# Case Study: A Helical Minibinder on a CheY Surface

A single tyrosine gives this site its character. It is the only aromatic residue on a surface otherwise made of acids, bases and small side chains, and a binder must find a way to sit beside it. The target is chemotaxis protein CheY from Alienimonas, a member of the family of response regulators that relay signals in bacterial chemotaxis. Nothing here was measured in a laboratory; the structures and the binding effects are all computational predictions.

Target sequence: MGVLLGDPVLRAVTVRRLELLGYTVTPLPDDPAAAPVVAADAAVDGVLIDLDLPDGAGLRIVERLASEDATAGLPVLGLAADTPQGLVEEAYAAGVADFLIHPYDPLVLESKVARLLKSAIGP

Starting binder sequence: MSKREELREHFMRFHRNLRREFYRVLKDLPVEEAERFAEEFLERAGESLGEFKEELLRRGFSREEVEEEAEKLFKHLKYYVYRLLDVMKREREQ

The two are predicted to dock like this:
């Protein structure tokens, strides 16, 4: 699992929970040019992206992942505090497959990640 | 900006517009119509991509590079289209 979260506390908790579920977690850089390279090098099978990063940085990374051969098949789970209609539309258009609203129930995190990874499309 | 980077920006914008158009229509469709729409959308997107390639060639971009980018775009668009179909089906099975 590739992970990009802005808030360090939410990141630490979320990473720990994913590790306890048996996932290997790879932190992704907040850089559209670097994130696909890191995700591909680590051979991640899905990505969790913070949609509340400043200036729409999360959505730009989602779009970049969708446009690179190495990462275009990776499913993306978007993390947000709220899902207003405009964000939902922009996120789906960028390539987000599902949303997780924080604060989240750990069982919802587990279920959404499991479902997300079943939808991976490879080469 | 280099000519190669400019070409990539053109294709990224074209891909983004196709994704927005697909989602905008799909979100309001009944499940039983969604697969047919997706197949029809991909056919029309292929035709639109053909016209877009011709325009870029008229503007002096390399044929080899244009064809390479177009092939990648269509492959990635198919990934997006079929994933979004799965998302919609799951949401409506609740």
């Amino acid at each position: 699992m590739g992970v990009l979260l802005g808030d360090p506390v939410l990141r630490a908790v979320t990473v720990r929970r994913l590790e306890l579920l048996g996932y290997t977690v790879t932190p992704l850089p907040d850089d559209p040019a670097a994130a696909p390279v890191v995700a591909a090098d680590a051979a991640v099978d899905g990505v969790l992206i913070d949609l509340d990063l400043p200036d729409g940085a999360g959505l730009r990374i989602v779009e970049r992942l969708a446009s690179e051969d190495a990462t275009a098949g990776l499913p993306v789970l978007g993390l947000a505090a709220d899902t207003p209609q405009g964000l939902v539309e922009e996120a789906y258009a960028a390539g987000v497959a599902d949303f997780l609203i924080h604060p989240y129930d750990p069982l919802v995190l587990e279920s959404k990640v499991a479902r997300l990874l079943k939808s991976a499309i490879g080469p | 900006m280099s000519k190669r980077e400019e070409l990539r920006e053109h294709f990224m914008r074209f891909h983004r517009n196709l994704r927005r158009e697909f989602y905008r229509v799909l979100k309001d469709l009944p499940v039983e119509e969604a697969e047919r729409f997706a197949e029809e959308f991909l056919e029309r997107a292929g035709e639109s991509l053909g016209e877009f390639k011709e325009e870029l060639l008229r503007r002096g971009f390399s044929r080899e590079e244009v064809e390479e980018e177009a092939e990648k775009l269509f492959k990635h668009l198919k990934y997006y289209v079929y994933r979004l179909l799965d998302v919609m089906k799951r949401e409506r099975e609740q």

The tyrosine is the target's Tyr92. Around it lie the acids Glu63, Asp69, Glu89, Glu90 and Asp98, the bases Arg64, Lys112, Arg115 and Lys118, and a small, largely nonpolar patch that includes Ala93, Gly95, Ala97 and Pro75. The starting binder, a 94-residue minibinder, met this surface with its first and third helices. On helix 1, Arg8, Arg16, Arg19 and Arg20 faced target acids, and Tyr23 lay against Tyr92. On helix 3, Lys75 paired with Asp69, while Tyr79, Tyr80, Arg83, Leu84 and Val87 covered the centre. Each candidate below was made from the running best at that point and compared with it.

1. Consider K75V, on helix 3. Relative to the running best, here the starting design, the predicted affinity of this binder for the target was lowered. Lys75 had formed a salt bridge with the target's Asp69, whereas Val75 could not be placed with confidence. The likely reason is charge: valine has none to offer an acid. Lys75 was kept.

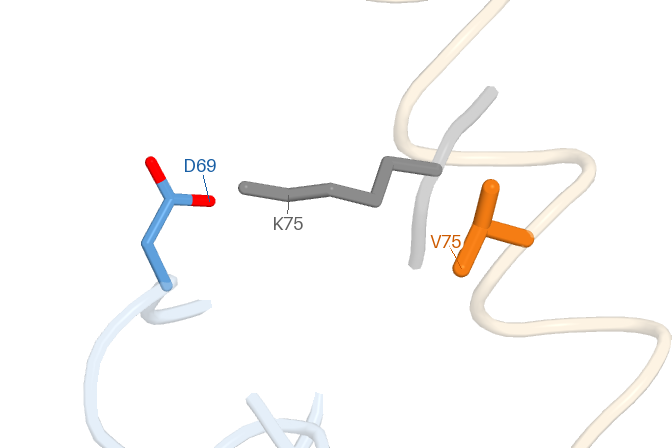
Close-up of K75V, with the old side chain in gray, the new one in orange and the target's Asp69 in blue. In every panel, a dashed line is a polar contact in that particular model; a bond that most other predictions lack is treated as absent in the text.

2. The Y80F variant of the binder, altered on helix 3, was predicted to gain affinity. Tyr80 had used its side chain to hydrogen-bond to the backbone of the target's Tyr92 while resting against Gly95. Phe80 gave up that bond but touched Tyr92, Ala93 and Gly95, and the binder's Arg83 gained a hydrogen bond to the backbone of Ser119. Perhaps the wholly nonpolar ring suited these neighbours better. Y80F was carried forward into the running best.

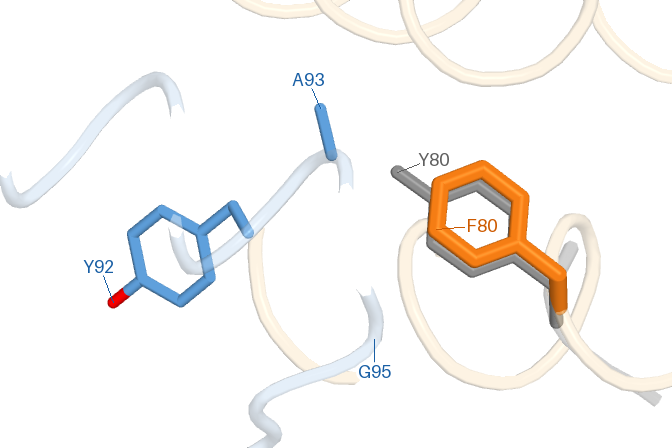
Close-up of Y80F beside the target's Tyr92, Ala93 and Gly95.

3. Relative to the running best, R8E/R83W probably bound far worse. Arg8, on helix 1, had paired with the target's Glu68, though it also lay near the like-charged Arg64. Arg83, on helix 3, had hydrogen-bonded to the backbone of Gly73, Leu74 and Ser119 and rested against Pro75. Neither new side chain settled into a reliable position. Glu8 would place an acid near an acid, a plausible cost, but the two replacements were not separated. Both were dropped.

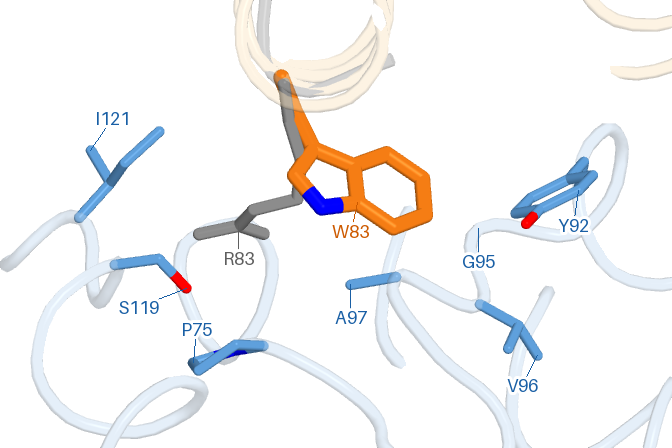
Close-up of R83W, laid onto the earlier design's pose, with target residues including Pro75, Tyr92, Ala97 and Ser119.

4. Under Y23W, on helix 1, the predicted affinity of this binder moved far downward. Tyr23 had lain against the target's Glu89 and Tyr92, and Trp23 touched the same two residues. The contacts therefore do not explain the fall; the greater bulk of tryptophan may have fitted less comfortably. Tyr23 stayed.

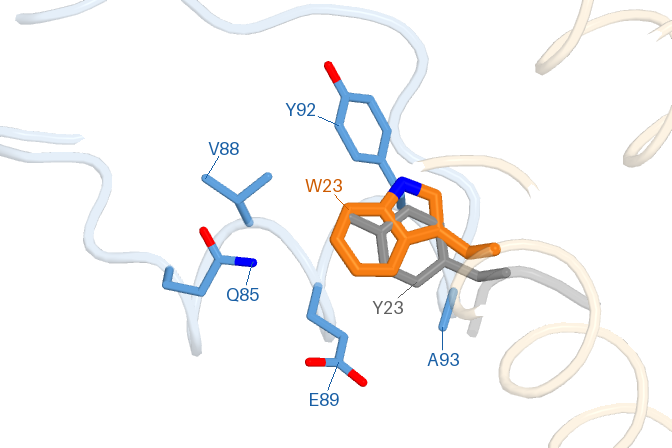
Close-up of Y23W near the target's Val88, Glu89 and Tyr92.

5. According to the prediction, M12R made the binder worse at holding the target. Met12, on helix 1, had rested against the target's Arg64; Arg12 touched Ser67 instead, and the whole binder shifted. Arg20 gained a salt bridge with Glu90, but Arg19 lost its pairing with Glu63 and Lys75 lost its pairing with Asp69. Those lost charge pairs may account for the result. Met12 was retained.

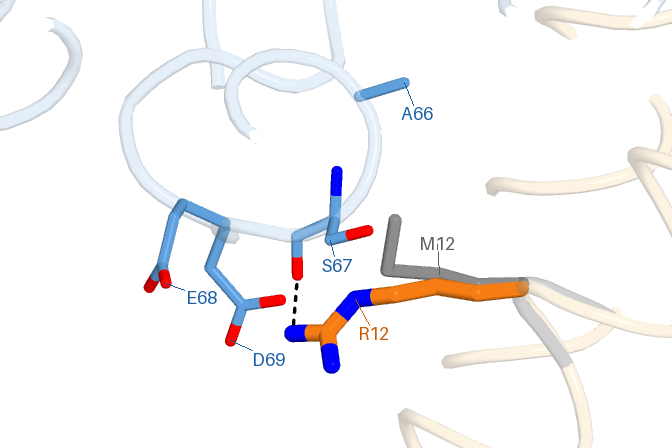
Close-up of M12R, with the old binder laid onto the new pose, near the target's Ala66, Ser67, Glu68 and Asp69.

6. Binder with R83S/E91P, both on helix 3: by prediction, a far weaker hit than the running best. Arg83 had held the backbone of the target's Gly73, Leu74 and Ser119 and touched Pro75, while Glu91 had hydrogen-bonded to Tyr92. Neither Ser83 nor Pro91 could be positioned reliably. Serine is probably too short to replace arginine's reach, but the pair cannot be divided into separate effects. Neither replacement was kept.

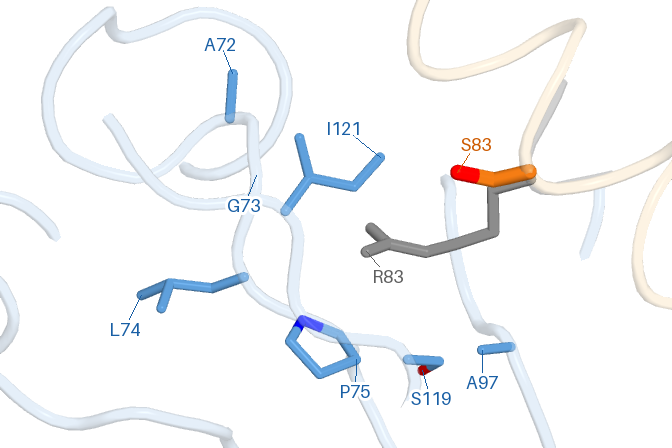
Close-up of R83S, laid onto the earlier design's pose, with target residues including Gly73, Leu74, Pro75 and Ser119.

7. Consider R83L/M88S, again on helix 3. Relative to the running best, the predicted affinity of this binder for the target was raised by a large margin. Arg83's backbone hydrogen bonds to Gly73, Leu74 and Ser119 disappeared, and Leu83 lay against the target's Pro75, Ala97 and Ser119. Met88 had touched Tyr92; Ser88 made no steady contact. A nonpolar side chain plausibly suits Pro75 and Ala97, though this candidate alone cannot assign the credit. Both replacements joined Y80F in the running best.

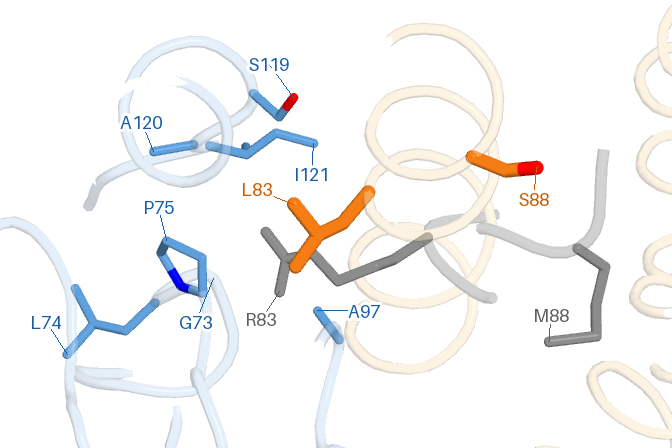
Close-up of R83L/M88S, with target residues including Gly73, Pro75, Ala97 and Ser119.

8. The Y23W variant of the binder, now tried in the new background, was predicted to lose affinity. Tyr23 and Trp23 both touched the target's Val88, Glu89 and Tyr92, but the binder's neighbouring Arg24 lost its contact with Glu89. Tryptophan's size may again be the difficulty, although its own contacts do not show it. Tyr23 remained.

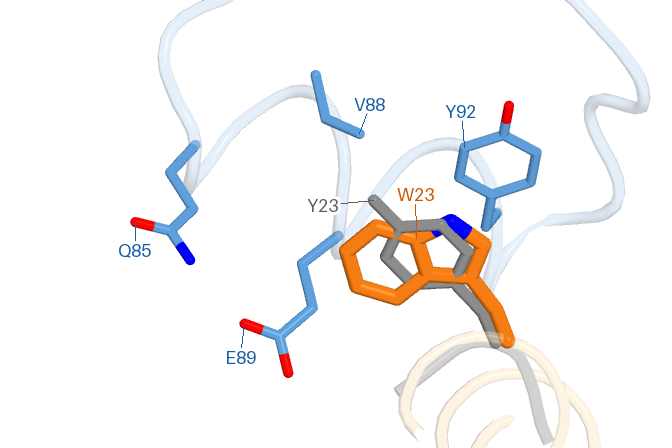
Close-up of Y23W near the target's Gln85, Val88, Glu89 and Tyr92.

9. Relative to the running best, K75Y probably bound far worse. Lys75 had kept its salt bridge with the target's Asp69, and Tyr75 found no dependable position. As with valine, the likely loss is positive charge; an aromatic ring does not replace it. Lys75 was kept.

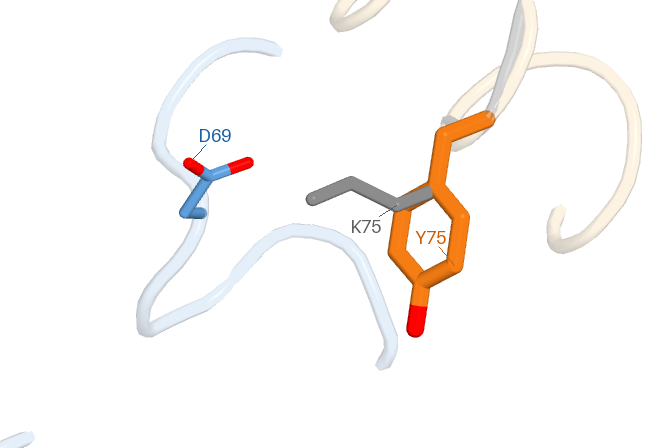
Close-up of K75Y, laid onto the earlier design's pose, near the target's Asp69.

10. Under K75R/V87R, on helix 3, the predicted affinity of this binder moved far downward. Arg75 preserved the salt bridge with the target's Asp69. Arg87 added a salt bridge with Asp98 and a side-chain hydrogen bond to the backbone of Ala97, where Val87 had merely touched Asp98. Arg90 lost its hydrogen bond to Ser119. The contacts gained at the replaced positions do not explain so large a fall, and the two effects remain unseparated. Neither replacement advanced.

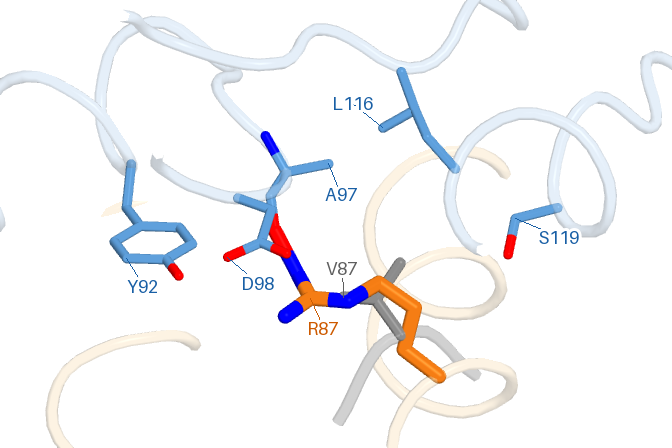
Close-up of V87R, with target residues including Tyr92, Ala97, Asp98 and Ser119.

11. According to the prediction, M12R/Y23W, both on helix 1, made the binder far worse at holding the target. Met12 had rested against the target's Glu63, while Arg12 only grazed Glu63 and Ser67. Trp23 kept Tyr23's contacts with Val88, Glu89 and Tyr92. Elsewhere, Arg24 lost its contact with Glu89 and Arg90 its hydrogen bond to Ser119. These losses may contribute, but the share due to each replacement is unclear. Met12 and Tyr23 were retained.

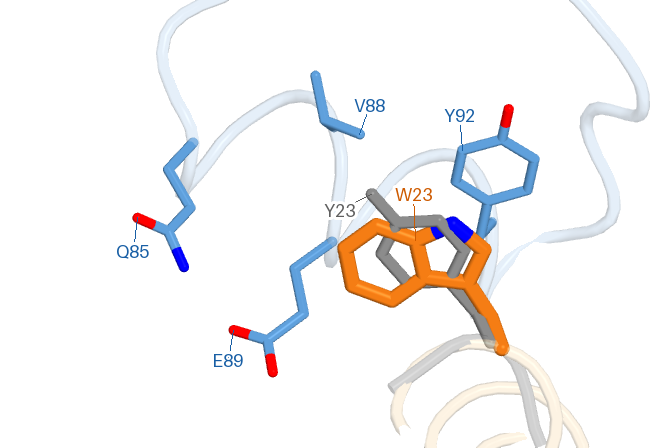
Close-up of Y23W, with the target's Gln85, Val88, Glu89 and Tyr92.

12. Binder with R20N/L84N: by prediction, a far weaker hit than the running best. Arg20, on helix 1, had paired with the target's Glu90 and lain against Glu89 and Ala93. Leu84, on helix 3, had covered Tyr92 and Ala97. Neither asparagine could be placed confidently. Asparagine lacks both arginine's charge and leucine's nonpolar character, so either change could have hurt. Both were dropped.

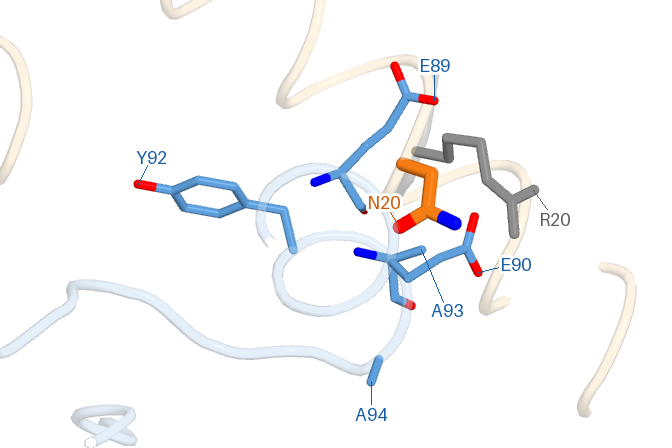
Close-up of R20N, laid onto the earlier design's pose, near the target's Glu89, Glu90, Tyr92 and Ala93.

13. Consider M12R alone in the current background. Relative to the running best, the predicted affinity of this binder for the target was lowered. Met12's contact with the target's Glu63 was lost, and Arg12 lay near Arg64. Like charges repel, which probably made the exchange unfavourable. Met12 stayed in place.

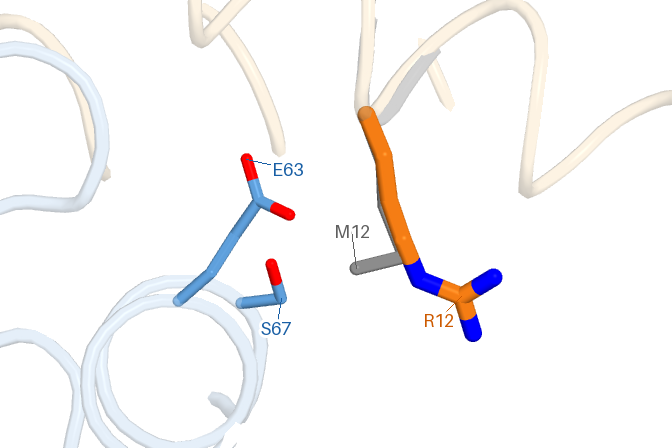
Close-up of M12R near the target's Glu63 and Ser67.

14. The L83R variant of the binder was predicted to lose a great deal of affinity. This restored the starting residue at position 83 while leaving Ser88 in place. Arg83 regained side-chain hydrogen bonds to the backbone of the target's Gly73 and Ser119 and touched Pro75 and Ile121, but Leu83's contact with Ala97 went. Leucine's nonpolar character probably suits this patch better than those polar bonds do. Leu83 was kept.

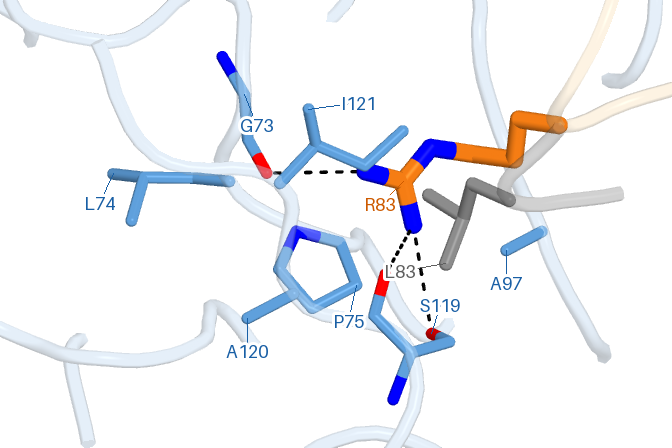
Close-up of L83R, with target residues including Gly73, Pro75, Ala97, Ser119 and Ile121.

15. Relative to the running best, R90E, on helix 3, probably bound far worse. Arg90 had touched the target's Arg115 and Lys118 and hydrogen-bonded to Ser119, despite lying near the like-charged Lys118. Glu90 of the binder formed a salt bridge with Arg115 but lost the other two contacts. Elsewhere, Arg19 lost its pairing with Glu63, and Lys75 its pairing with Asp69. One new charge pair perhaps could not repay those losses. Arg90 was retained.

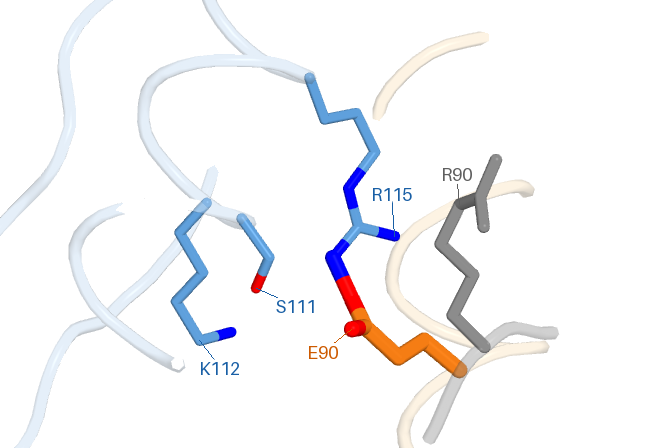
Close-up of R90E, with the old binder laid onto the new pose, near the target's Ser111, Lys112 and Arg115.

16. Under R20N/V87L, the predicted affinity of this binder moved far downward. Arg20's salt bridge with the target's Glu90 and its contacts with Glu89 and Ala93 were lost, as was Val87's contact with Asp98. Neither new side chain had a trustworthy position. Losing a positive charge beside two acids is a likely cost, but the effect of leucine at position 87 cannot be judged separately. Neither replacement was adopted.

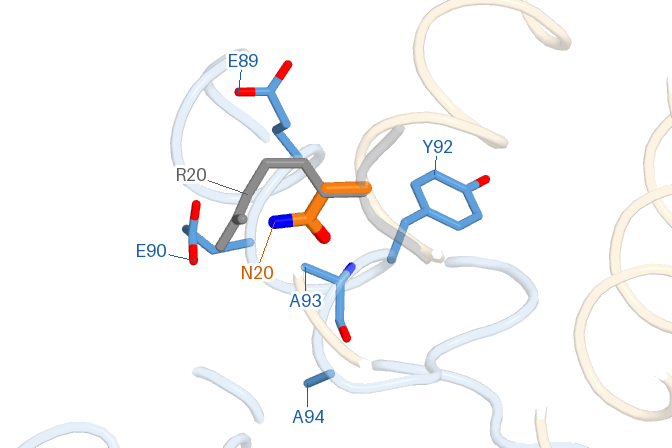
Close-up of R20N, laid onto the earlier design's pose, with target residues including Glu89, Glu90 and Ala93.

17. According to the prediction, R19M/R20K, side by side on helix 1, made the binder far worse at holding the target. Arg19 had paired with the target's Glu63, hydrogen-bonded to the backbone of Ala93 and touched Ala93 and Ala94. Arg20 had paired with Glu90. Neither replacement settled reliably. Methionine cannot supply Arg19's charge, a probable loss, but how much Lys20 mattered is unknown. Both arginines were kept.

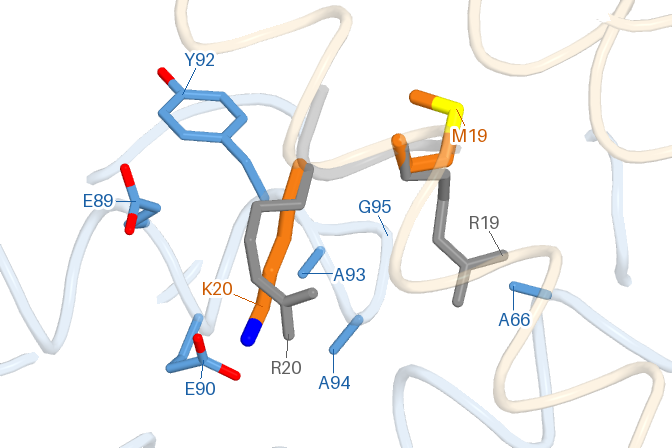
Close-up of R19M/R20K, laid onto the earlier design's pose, with target residues including Glu89, Glu90, Ala93 and Ala94.

18. Binder with S48A, on helix 2: by prediction, a hit comparable to the running best. Neither Ser48 nor Ala48 made steady contact with the target, so a small change in polarity there would be expected to matter little. The running best was left unchanged.

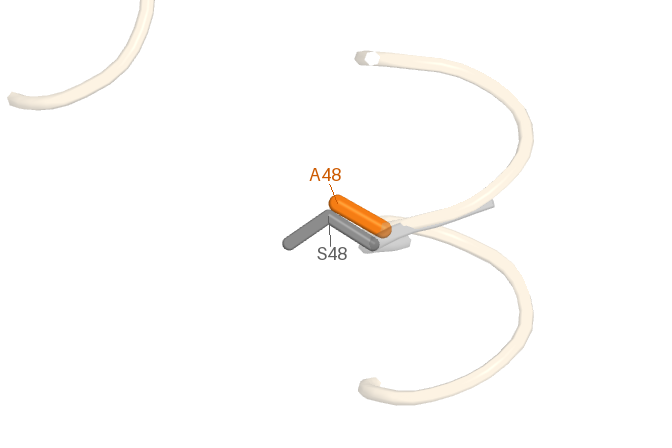
Close-up of S48A, where no target residue is close enough to be drawn.

The overall best was therefore the starting design carrying Y80F/R83L/M88S, predicted to bind far better than the start.

Final binder sequence: MSKREELREHFMRFHRNLRREFYRVLKDLPVEEAERFAEEFLERAGESLGEFKEELLRRGFSREEVEEEAEKLFKHLKYFVYLLLDVSKREREQ

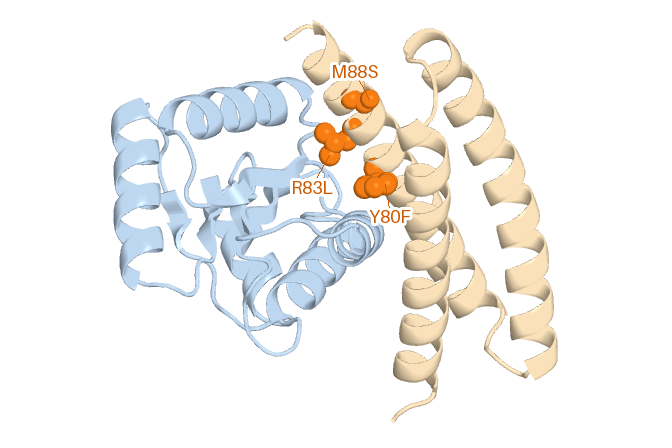
The whole final complex, with the target in pale blue, the binder in pale orange and the side chains that differ from the start as orange spheres.

What this target wants, as far as the predictions favor anything, is a nonpolar centre framed by well-placed positive charge. In the centre, position 83 favors leucine against Pro75, Ala97 and Ser119. Restoring arginine there cost a great deal with Ser88 present, while serine and tryptophan failed only alongside other changes. The separate value of M88S is unresolved. Position 80 favors phenylalanine over tyrosine near Tyr92, Ala93 and Gly95.

On helix 1, position 23 favors tyrosine: tryptophan was disfavored in both backgrounds, despite similar contacts. Position 12 favors methionine over arginine, which risks crowding Arg64. Arginines at 19 and 20 match Glu63 and Glu90, but their replacements were always tested in combination, so their individual worth is uncertain.

At the edges, position 75 needs a positive charge for Asp69. Lysine is the supported choice; valine and tyrosine were disfavored, and arginine was tested only with V87R. Position 90 favors arginine over glutamate, even with target bases nearby. Leucine at 84 and valine at 87 are best left alone until tested singly. The broader caution is to avoid trading a fitted nonpolar contact for a new polar one merely because the new bond looks attractive.